The target was hydrogenase 2 maturation protease, from bacteria.

Target sequence: MTDRAPILVLGLGNELFTDEGLGIHAARRIEAMGLEGVDVLDGGTLGIALLPELEGRDAVLILDAMIMPEEPPGTVVKLQENELDRPVQMLFSAHQFGIGETIAAARLVGQAPTRLTAVGMVPFSLETGYGLSPEADGALVHMIDEALDVLTGWGIHA

Starting minibinder sequence: MRRRHKYDYLAERFERPDGSVYVAVYRWPAGGSPEDRYEVVAFKLRDGEVEKISFEEFERLKAQ

Predicted complex (target, then binder):
Amino acid sequence: MTDRAPILVLGLGNELFTDEGLGIHAARRIEAMGLEGVDVLDGGTLGIALLPELEGRDAVLILDAMIMPEEPPGTVVKLQENELDRPVQMLFSAHQFGIGETIAAARLVGQAPTRLTAVGMVPFSLETGYGLSPEADGALVHMIDEALDVLTGWGIHA
Amino acid sequence: MRRRHKYDYLAERFERPDGSVYVAVYRWPAGGSPEDRYEVVAFKLRDGEVEKISFEEFERLKAQ
């Protein structure tokens, strides 16, 4: 029987709309590192169906594209738990069921993890197209570096 | 200590033009049937604020 890791990296987004796939691409890069104590999940646009994956986790790191009209594309932002239920500033890639709503539900049913952080990047493109824009692909390392800093702070050794 | 999850979940969602989002959450024991789901919580989310509501109110608002 395979035990679940205490830490979850959750990539969100939609790869069919260029940089809307940023979180999924970042999660794949982290998964490829084979970090002990970490599960990585492509959460796509599943919304509330993700609640079982949050259950019993010590910490969850969310990776996604982040819409911030006043910030230039490529800006990497870290958001603490109290900032994740604000729906307007973060438009987690126009998901059918927003992550803010999912987190609100998790808190209300007593399934929210003890630690919850999001790392996002402002997209360069949200046009139709598989794969990241060249600009986002080139900047992805900065998003991954921030994600690894969070994981290091939670005790993960890269 | 690592544990398997206890529940599976389903939710209904609708949005009003004013930007309010309404959610009803159901669950059932993991490995069971979604036909055995039961009501857990319903809520309104607006501008980052969460307000619990009854399932009766959720259904009334959904029907409008």

All structures and changes in binding described here were computed, not measured.

## Candidate 1: His5Glu and Phe43Leu

The first candidate carried His5Glu and Phe43Leu, and it was a far poorer predicted binder than its parent, the starting design. In the parent, binder His5 lay in a loop against target Pro52, while Phe43, on the binder's third strand, covered Ala104, Ala105 and Leu108 of a target helix. Alanines leave room for a broad aromatic ring, which leucine may have replaced inadequately. However, the candidate could not be placed reliably on the target, so either mutation could have been responsible. Both were discarded.

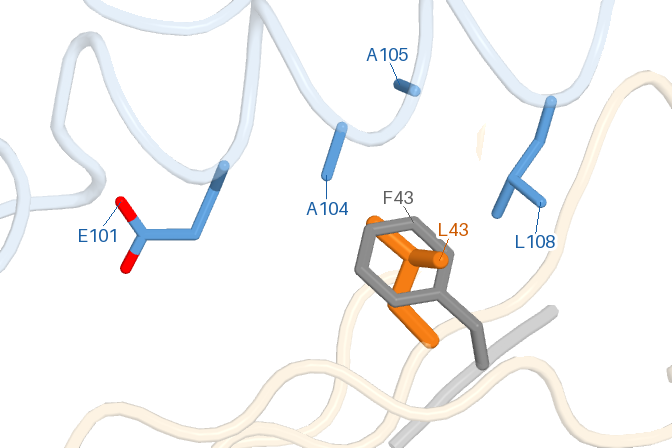
Phe43Leu is shown with the old side chain in gray, the new one in orange, and target Glu101, Ala104, Ala105 and Leu108 in blue. In every panel, a dashed line is a polar contact in that particular model; the text counts only contacts that most of the models share.

## Candidate 2: Arg13Lys and Phe43Ile

Combining Arg13Lys with Phe43Ile gave a much poorer predicted binder. Arg13, on the binder's first strand, had rested against target Phe97 and Glu101 and formed a salt bridge with the glutamate. Lysine preserved the charge but lacked the flat guanidinium group, and isoleucine removed the ring at position 43. Either loss could have mattered, but no dependable model of the complex emerged to distinguish them. The parent was retained.

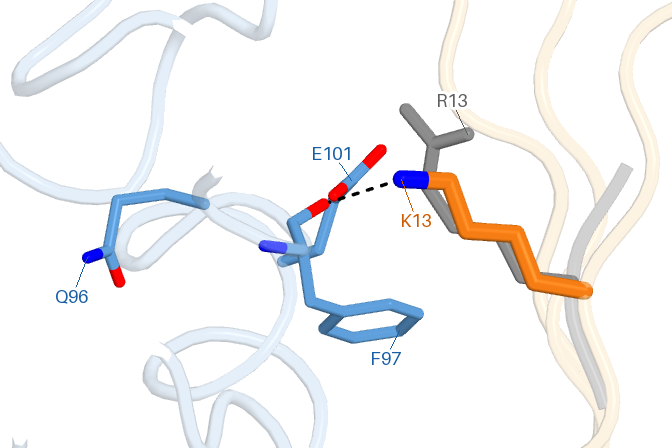
Arg13Lys is shown beside target Gln96, Phe97 and Glu101.

## Candidate 3: Arg2Tyr and Ala11Leu

With Arg2Tyr and Ala11Leu, the design became a poorer predicted binder. Binder Arg2 had only grazed target Asp3, whereas Ala11, on the first strand, had sat against target Ile48 and Phe97. Leucine suits such nonpolar neighbors chemically, but it may have been too large for a space occupied by a methyl group. The candidate's position on the target was too uncertain to confirm this, and neither mutation was kept.

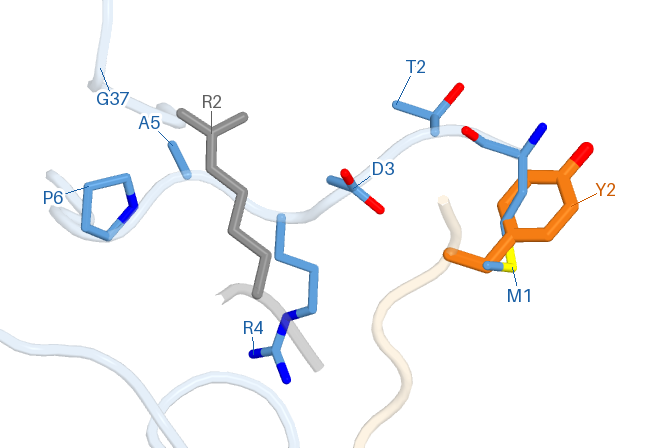
Arg2Tyr is shown near target Thr2, Asp3 and Arg4, with the candidate superimposed on the parent's pose.

## Candidate 4: Arg2Pro and Arg37Ala

The mutations Arg2Pro and Arg37Ala left predicted binding essentially unchanged. Both lay in binder loops. Proline gave up the faint contact with target Asp3, and residue 37 had no consistent partner on the target as either arginine or alanine. The two arginines therefore appeared dispensable, but removing them offered no advantage, and the parent stayed.

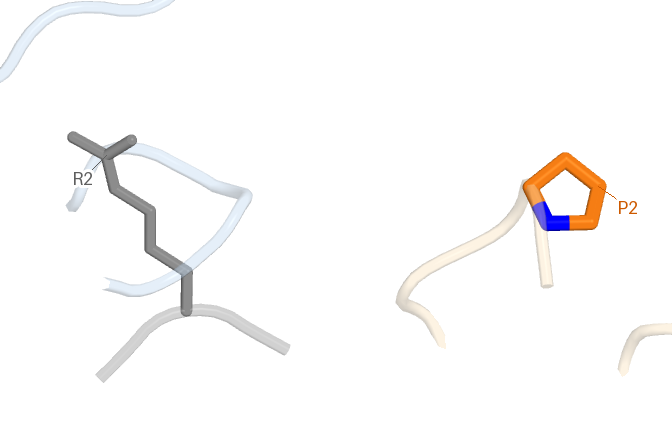
Arg2Pro is shown with the parent superimposed on the new pose and no target residue near enough to draw.

## Candidate 5: Tyr9Lys and Val40Tyr

Tyr9Lys together with Val40Tyr produced a far poorer predicted binder. On the binder's first strand, Tyr9 had lain against target Leu51 and Pro52; on its third, Val40 had met target Val109. Lysine replaced a ring with a flexible, charged chain beside a nonpolar surface, while tyrosine added bulk and a hydroxyl beside another. Both were plausible costs, although no reliable bound arrangement was found. The pair was dropped.

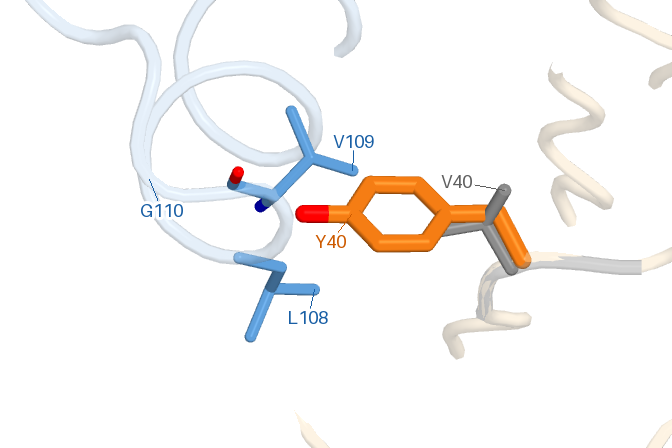
Val40Tyr is shown near target Leu108, Val109 and Gly110, with the candidate overlaid on the parent's pose.

## Candidate 6: Arg2Pro and Arg4Asn

A candidate bearing Arg2Pro and Arg4Asn was about as good a predicted binder as the parent. Binder residue 2 exchanged a glancing contact with target Asp3 for one with Glu53, and binder residue 4 went from brushing target Arg4 to brushing target Met1 and Thr2. Such light contacts probably contributed little. The starting design remained the parent.

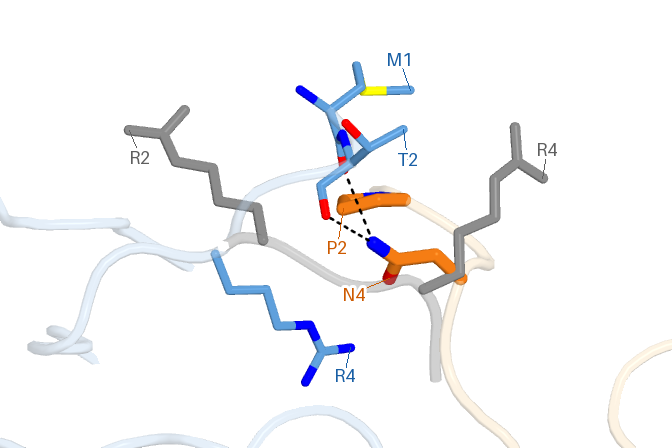
Arg2Pro and Arg4Asn are shown near target Met1, Thr2 and Arg4, with the parent overlaid on the new pose.

## Candidate 7: Val21Ile and Arg46Phe

Introducing Val21Ile and Arg46Phe made neither a better nor a poorer predicted binder. On the binder's second strand, Ile21 leaned on target Glu101 as valine had, so the extra carbon found no new partner. Binder residue 46, on the third strand, made no lasting contact in either form, which may explain why so drastic a substitution was tolerated. Neither mutation was adopted.

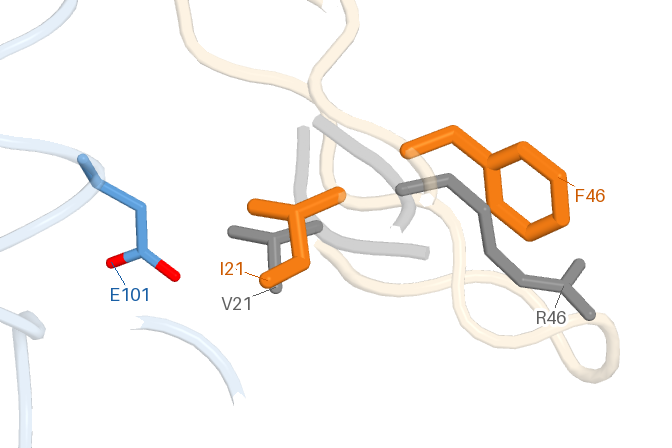
Val21Ile and Arg46Phe are shown with target Glu101.

## Candidate 8: Phe43Thr and Asp47Glu

Phe43Thr was paired with Asp47Glu, and the result was a much poorer predicted binder. Binder Asp47, in a loop, had only skimmed target Pro87, and glutamate conserved its charge. The likelier cause was the small, polar threonine, which could hardly cover target Ala104, Ala105 and Leu108 as phenylalanine had. The new complex could not be modeled with confidence, and the parent was kept.

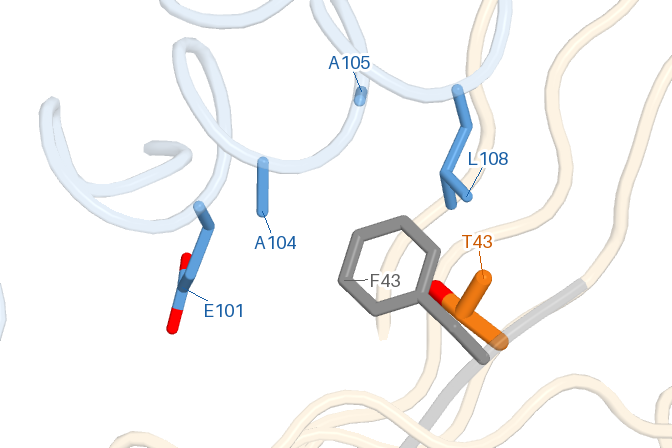
Phe43Thr is shown with target Glu101, Ala104, Ala105 and Leu108.

## Candidate 9: Leu45Met and Lys52Glu

Leu45Met and Lys52Glu together yielded a better predicted binder. Leu45, on the binder's third strand, had contacted target Glu101; the longer, more flexible methionine kept that contact and also reached target Asp85, Arg86 and Gly100. On the fourth strand, binder Lys52 had rested on target Leu108, which glutamate touched only lightly. The wider reach of methionine offered one explanation, but the charge reversal could also have helped, and this comparison did not separate them. The candidate became the parent, carrying both mutations forward.

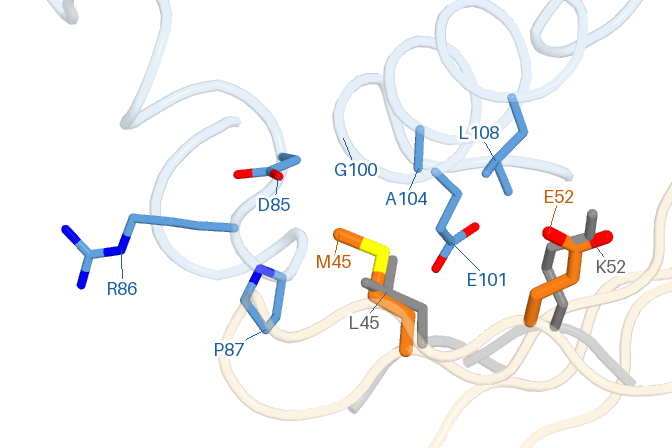
Leu45Met and Lys52Glu are shown with target Asp85, Arg86, Gly100, Glu101 and Leu108.

## Candidate 10: Leu10Glu and Val40Phe

Adding Leu10Glu and Val40Phe made a better predicted binder than the new parent. Binder residue 10, on the first strand, grazed target Ile48 before and after. Phe40 lay against target Val109 as valine had, but offered a larger nonpolar face.

Contacts also changed elsewhere. Binder Tyr9 gained target Ile48, binder Val23 gained Glu101, and binder Val41 gained Val109. Meanwhile, binder Lys6 lost its packing and backbone hydrogen bond with target Glu55, and binder Val21 eased away from Glu101. Closer packing of the sheet may have outweighed these losses, though neither mutation could be credited alone. The acceptance of a ring at position 40 also suggested that candidate 5 had suffered from Tyr9Lys or the added hydroxyl more than from bulk. This candidate became the parent.

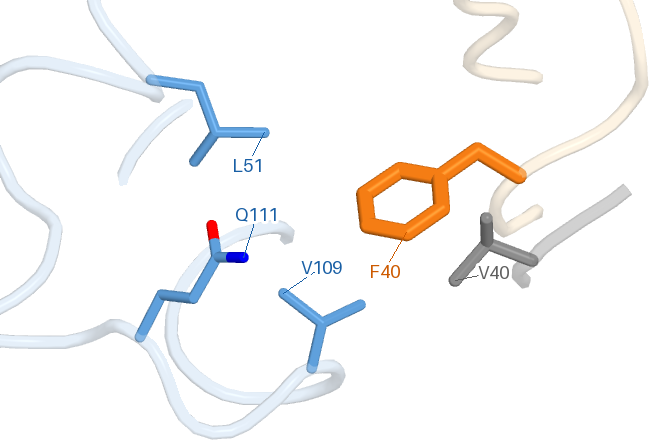
Val40Phe is shown with target Leu51, Val109 and Gln111.

## Candidate 11: Phe43Lys and Val50Trp

The combination of Phe43Lys and Val50Trp was a far poorer predicted binder. Lys43 made no stable contact where phenylalanine had covered the target helix. On the binder's fourth strand, Val50 had touched target Ala104 and Leu108, but tryptophan kept only Ala104.

The whole binder shifted. Target Glu55 gained backbone hydrogen bonds from binder Lys6 and Tyr7 and a hydrogen bond from Tyr9, while target Ile48 lost binder Tyr9 and Val25, and target Glu101 lost binder Val23. The new polar bonds apparently did not compensate for the lost packing, and the candidate was set aside.

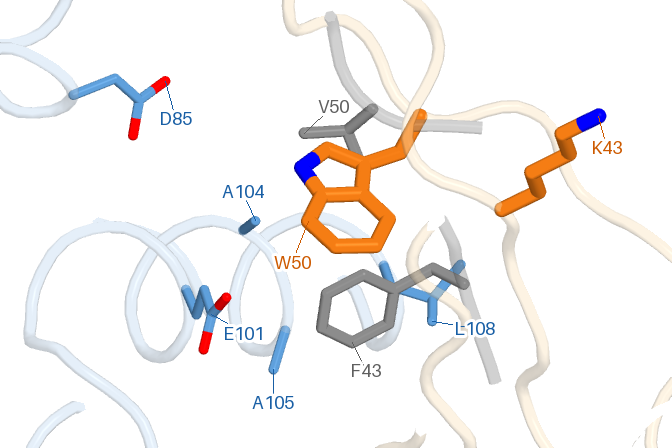
Val50Trp and Phe43Lys are shown with target Asp85, Glu101, Ala104, Ala105 and Leu108.

## Candidate 12: His5Leu and Val41Met

His5Leu with Val41Met made a much poorer predicted binder. Binder Leu5 still met target Pro52, and Met41, on the third strand, added target Ala105 to valine's partners, Leu108 and Val109. Elsewhere, however, binder Tyr9, Val23 and Glu52 lost their packing against target Ile48, Phe97 and Leu108, respectively. The longer side chain at position 41 may have propped the sheet away from the target, although an effect of His5Leu could not be excluded. The parent was unchanged.

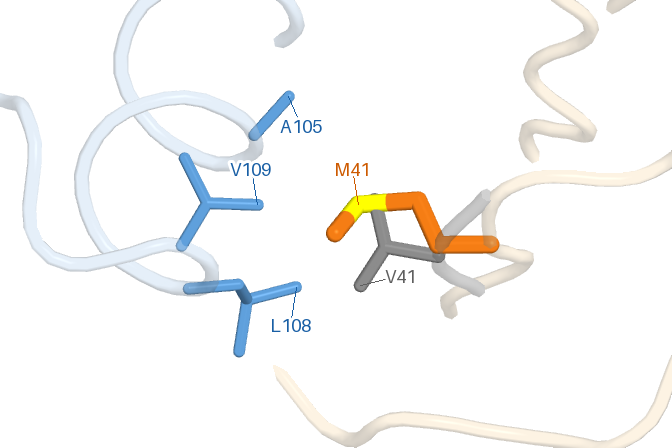
Val41Met is shown beside target Ala105, Leu108 and Val109.

## Candidate 13: Val21Ile and Arg27Gln

After Val21Ile and Arg27Gln, both on the binder's second strand, predicted binding was much the same. Residue 21 remained at the fringe of target Glu101, and residue 27 had no regular contact before or after. Binder Ala11 and Val23 both lost their packing on target Phe97, and the contacts did not explain why this cost so little. The mutations were not retained.

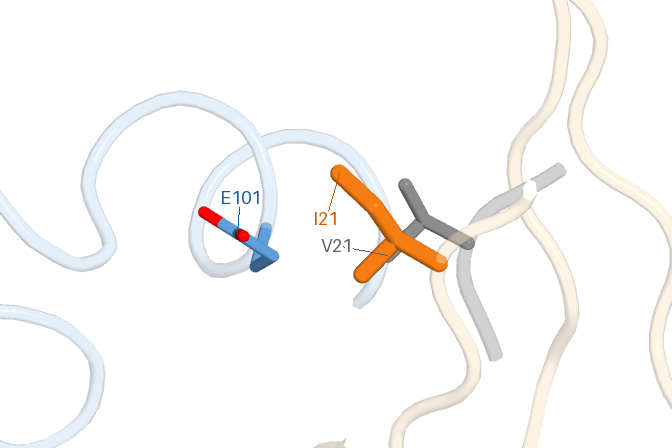
Val21Ile is shown beside target Glu101.

## Candidate 14: Glu10Thr and Val21Ile

Glu10Thr and Val21Ile gave a predicted binder comparable to the parent, which was kept. Binder residues 10 and 21 still only brushed target Ile48 and Glu101, respectively. The negative charge at position 10 thus seemed unnecessary, pointing indirectly to Val40Phe in candidate 10, though removal of Leu10 might also have contributed there.

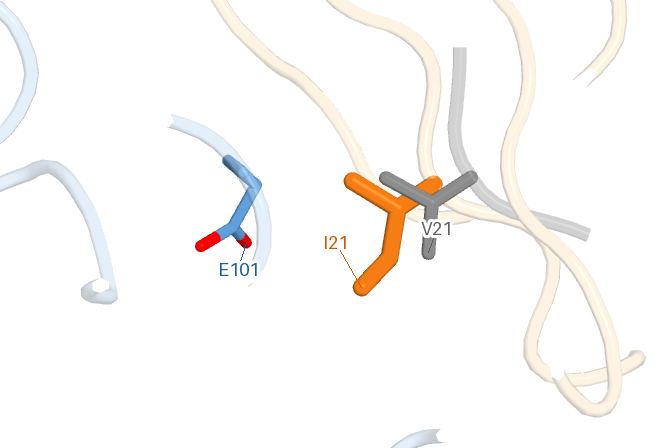
Target Glu101 is shown next to the binder's Val21Ile mutation.

## Candidate 15: Val21Ile and Glu56Ala

Pairing Val21Ile with Glu56Ala had no appreciable effect on predicted binding. Residue 56, in the binder's helix, did not engage the target in either form, and Ile21 again made only marginal contact with target Glu101. Across several pairings, valine and isoleucine had appeared interchangeable at position 21. The parent stood.

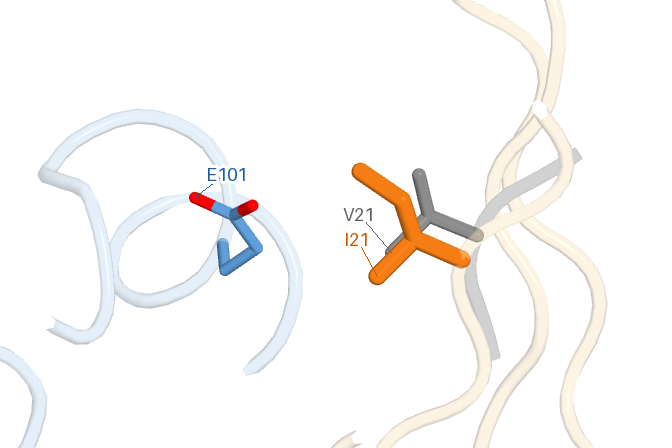
The Val21Ile site is shown with target Glu101.

## Candidate 16: Val41Met and Phe43Tyr

The candidate with Val41Met and Phe43Tyr was a far poorer predicted binder. Binder Tyr43 preserved the ring's contacts with target Ala104, Ala105 and Leu108 and added a hydrogen bond to the backbone of target Glu101. Binder Met41 again reached Ala105, and binder Glu52 again lost its packing on Leu108.

The resemblance to candidate 12 cast suspicion on methionine, although taking the tyrosine hydroxyl out of water may also have been costly. In either case, additional contacts at the mutated sites did not ensure better predicted binding. Both mutations were rejected.

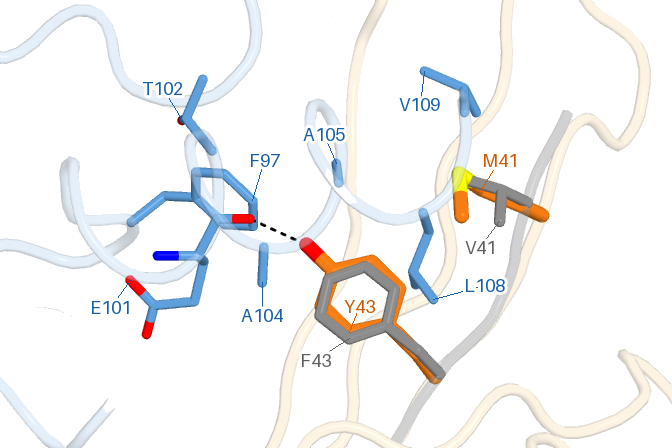
Phe43Tyr and Val41Met are shown with target Glu101, Ala104, Ala105, Leu108 and Val109.

## Candidate 17: Val50Leu and Glu52Lys

Val50Leu, accompanied by the reversion Glu52Lys, resulted in a poorer predicted binder. Binder Leu50 contacted target Ala104 and Leu108, just as valine had. Binder Glu52 lay against Leu108 in this parent, whereas lysine scarcely reached it. That loosening, the reversed charge or crowding by the larger leucine could each have contributed, and the parent was retained.

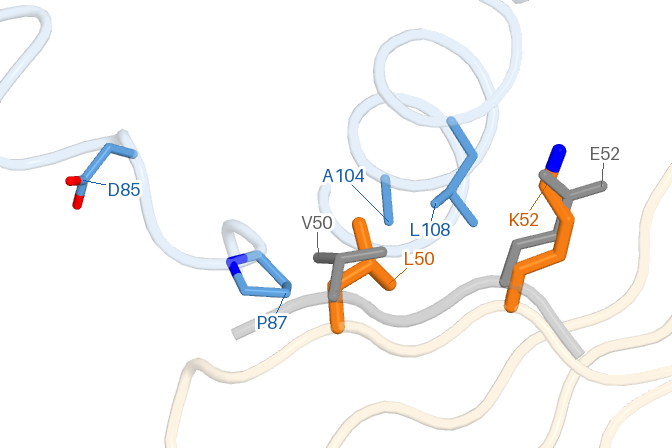
Val50Leu and Glu52Lys are shown with target Asp85, Pro87, Ala104 and Leu108.

## Candidate 18: Arg37Leu and Glu52Lys

When Glu52Lys was combined with Arg37Leu, the design was again a poorer predicted binder. Binder Lys52 once more made only slight contact with target Leu108, while loop residue 37 had no persistent contact as arginine or leucine. Because losing Arg37 had been tolerated in candidate 4, the reversion was the likelier cause. Contact with an uncharged leucine did not, however, explain a preference for glutamate. Neither mutation was carried forward.

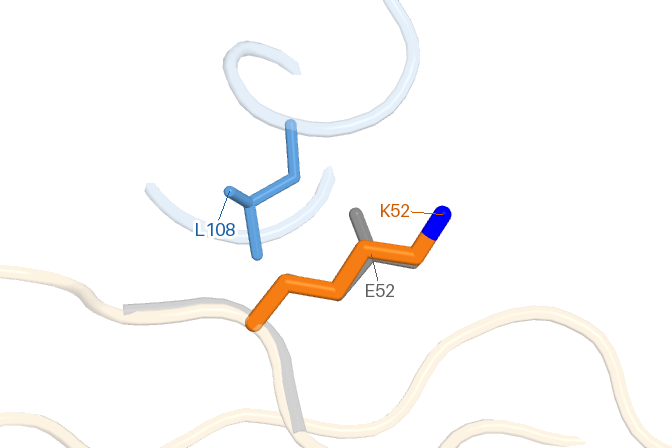
Glu52Lys is shown beside target Leu108.

## Candidate 19: Met1Leu and Arg2Pro

Met1Leu and Arg2Pro left the design on a par with its parent as a predicted binder. Both new residues, in the binder's N-terminal loop, lightly touched target Asp3, where their predecessors had made no consistent contact. Binder Tyr9 and Glu52 lost their packing on target Ile48 and Leu108 without evident cost, so those losses alone probably did not account for the earlier declines. The parent was kept.

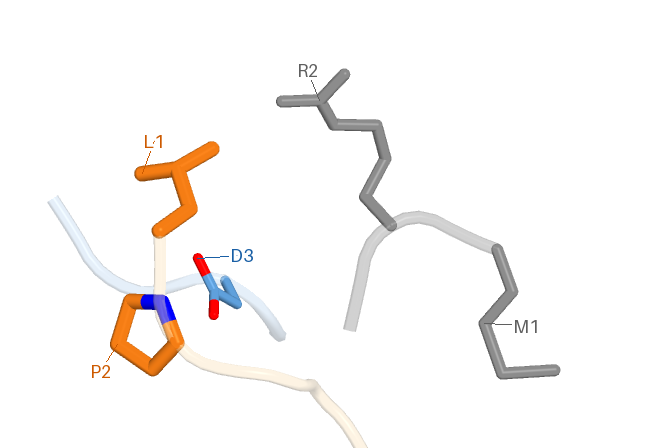
Met1Leu and Arg2Pro are shown near target Asp3, with the parent superimposed on the new pose.

## The resulting design

Candidate 10 was the best design overall. It carried Leu10Glu, Val40Phe, Leu45Met and Lys52Glu and was a far better predicted binder than the starting design, with an interface modeled at moderate confidence.

Final sequence: MRRRHKYDYEAERFERPDGSVYVAVYRWPAGGSPEDRYEFVAFKMRDGEVEEISFEEFERLKAQ

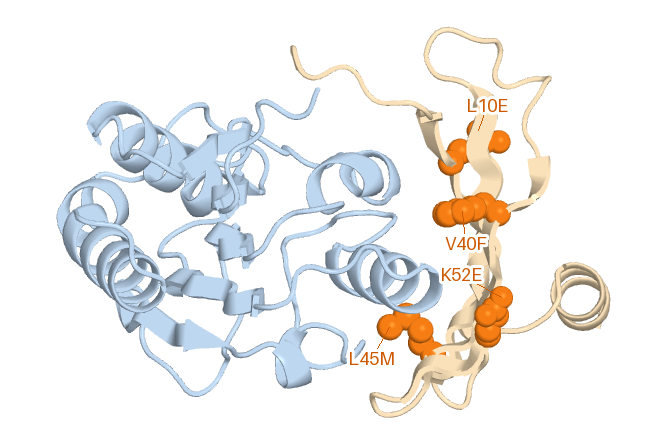
The final complex is shown with the target in pale blue, the binder in pale orange, and side chains that differ from the start as orange spheres.

The predictions favored a largely nonpolar sheet laid against the target's helices. Binder Phe43 covered target Ala104, Ala105 and Leu108, flanked by compact valines at positions 41 and 50. Binder Tyr9, Ala11, Val23 and Val25 together covered target Ile48, Leu51, Pro52 and Phe97, while binder His5 met Pro52 and binder Arg13 formed a salt bridge with target Glu101. The gains came in pairs of mutations that included an aromatic ring at binder position 40 against target Val109, a flexible methionine at 45 that finally lay against target Glu101 and Ala104, and glutamate at 52 beside target Leu108.

The predictions disfavored every candidate that replaced binder Phe43, lengthened Val41 to methionine or restored Lys52. More tentatively, they argued against lysine at positions 9 and 13 and larger side chains at 11 and 50, although no mutation was tested alone. Binder positions 1, 2, 4, 10, 21, 27, 37, 46 and 56 each accepted a substitution with little effect. The favored binder therefore kept its central aromatic rings and the small residues around them, and placed added nonpolar bulk or reach at positions 40 and 45.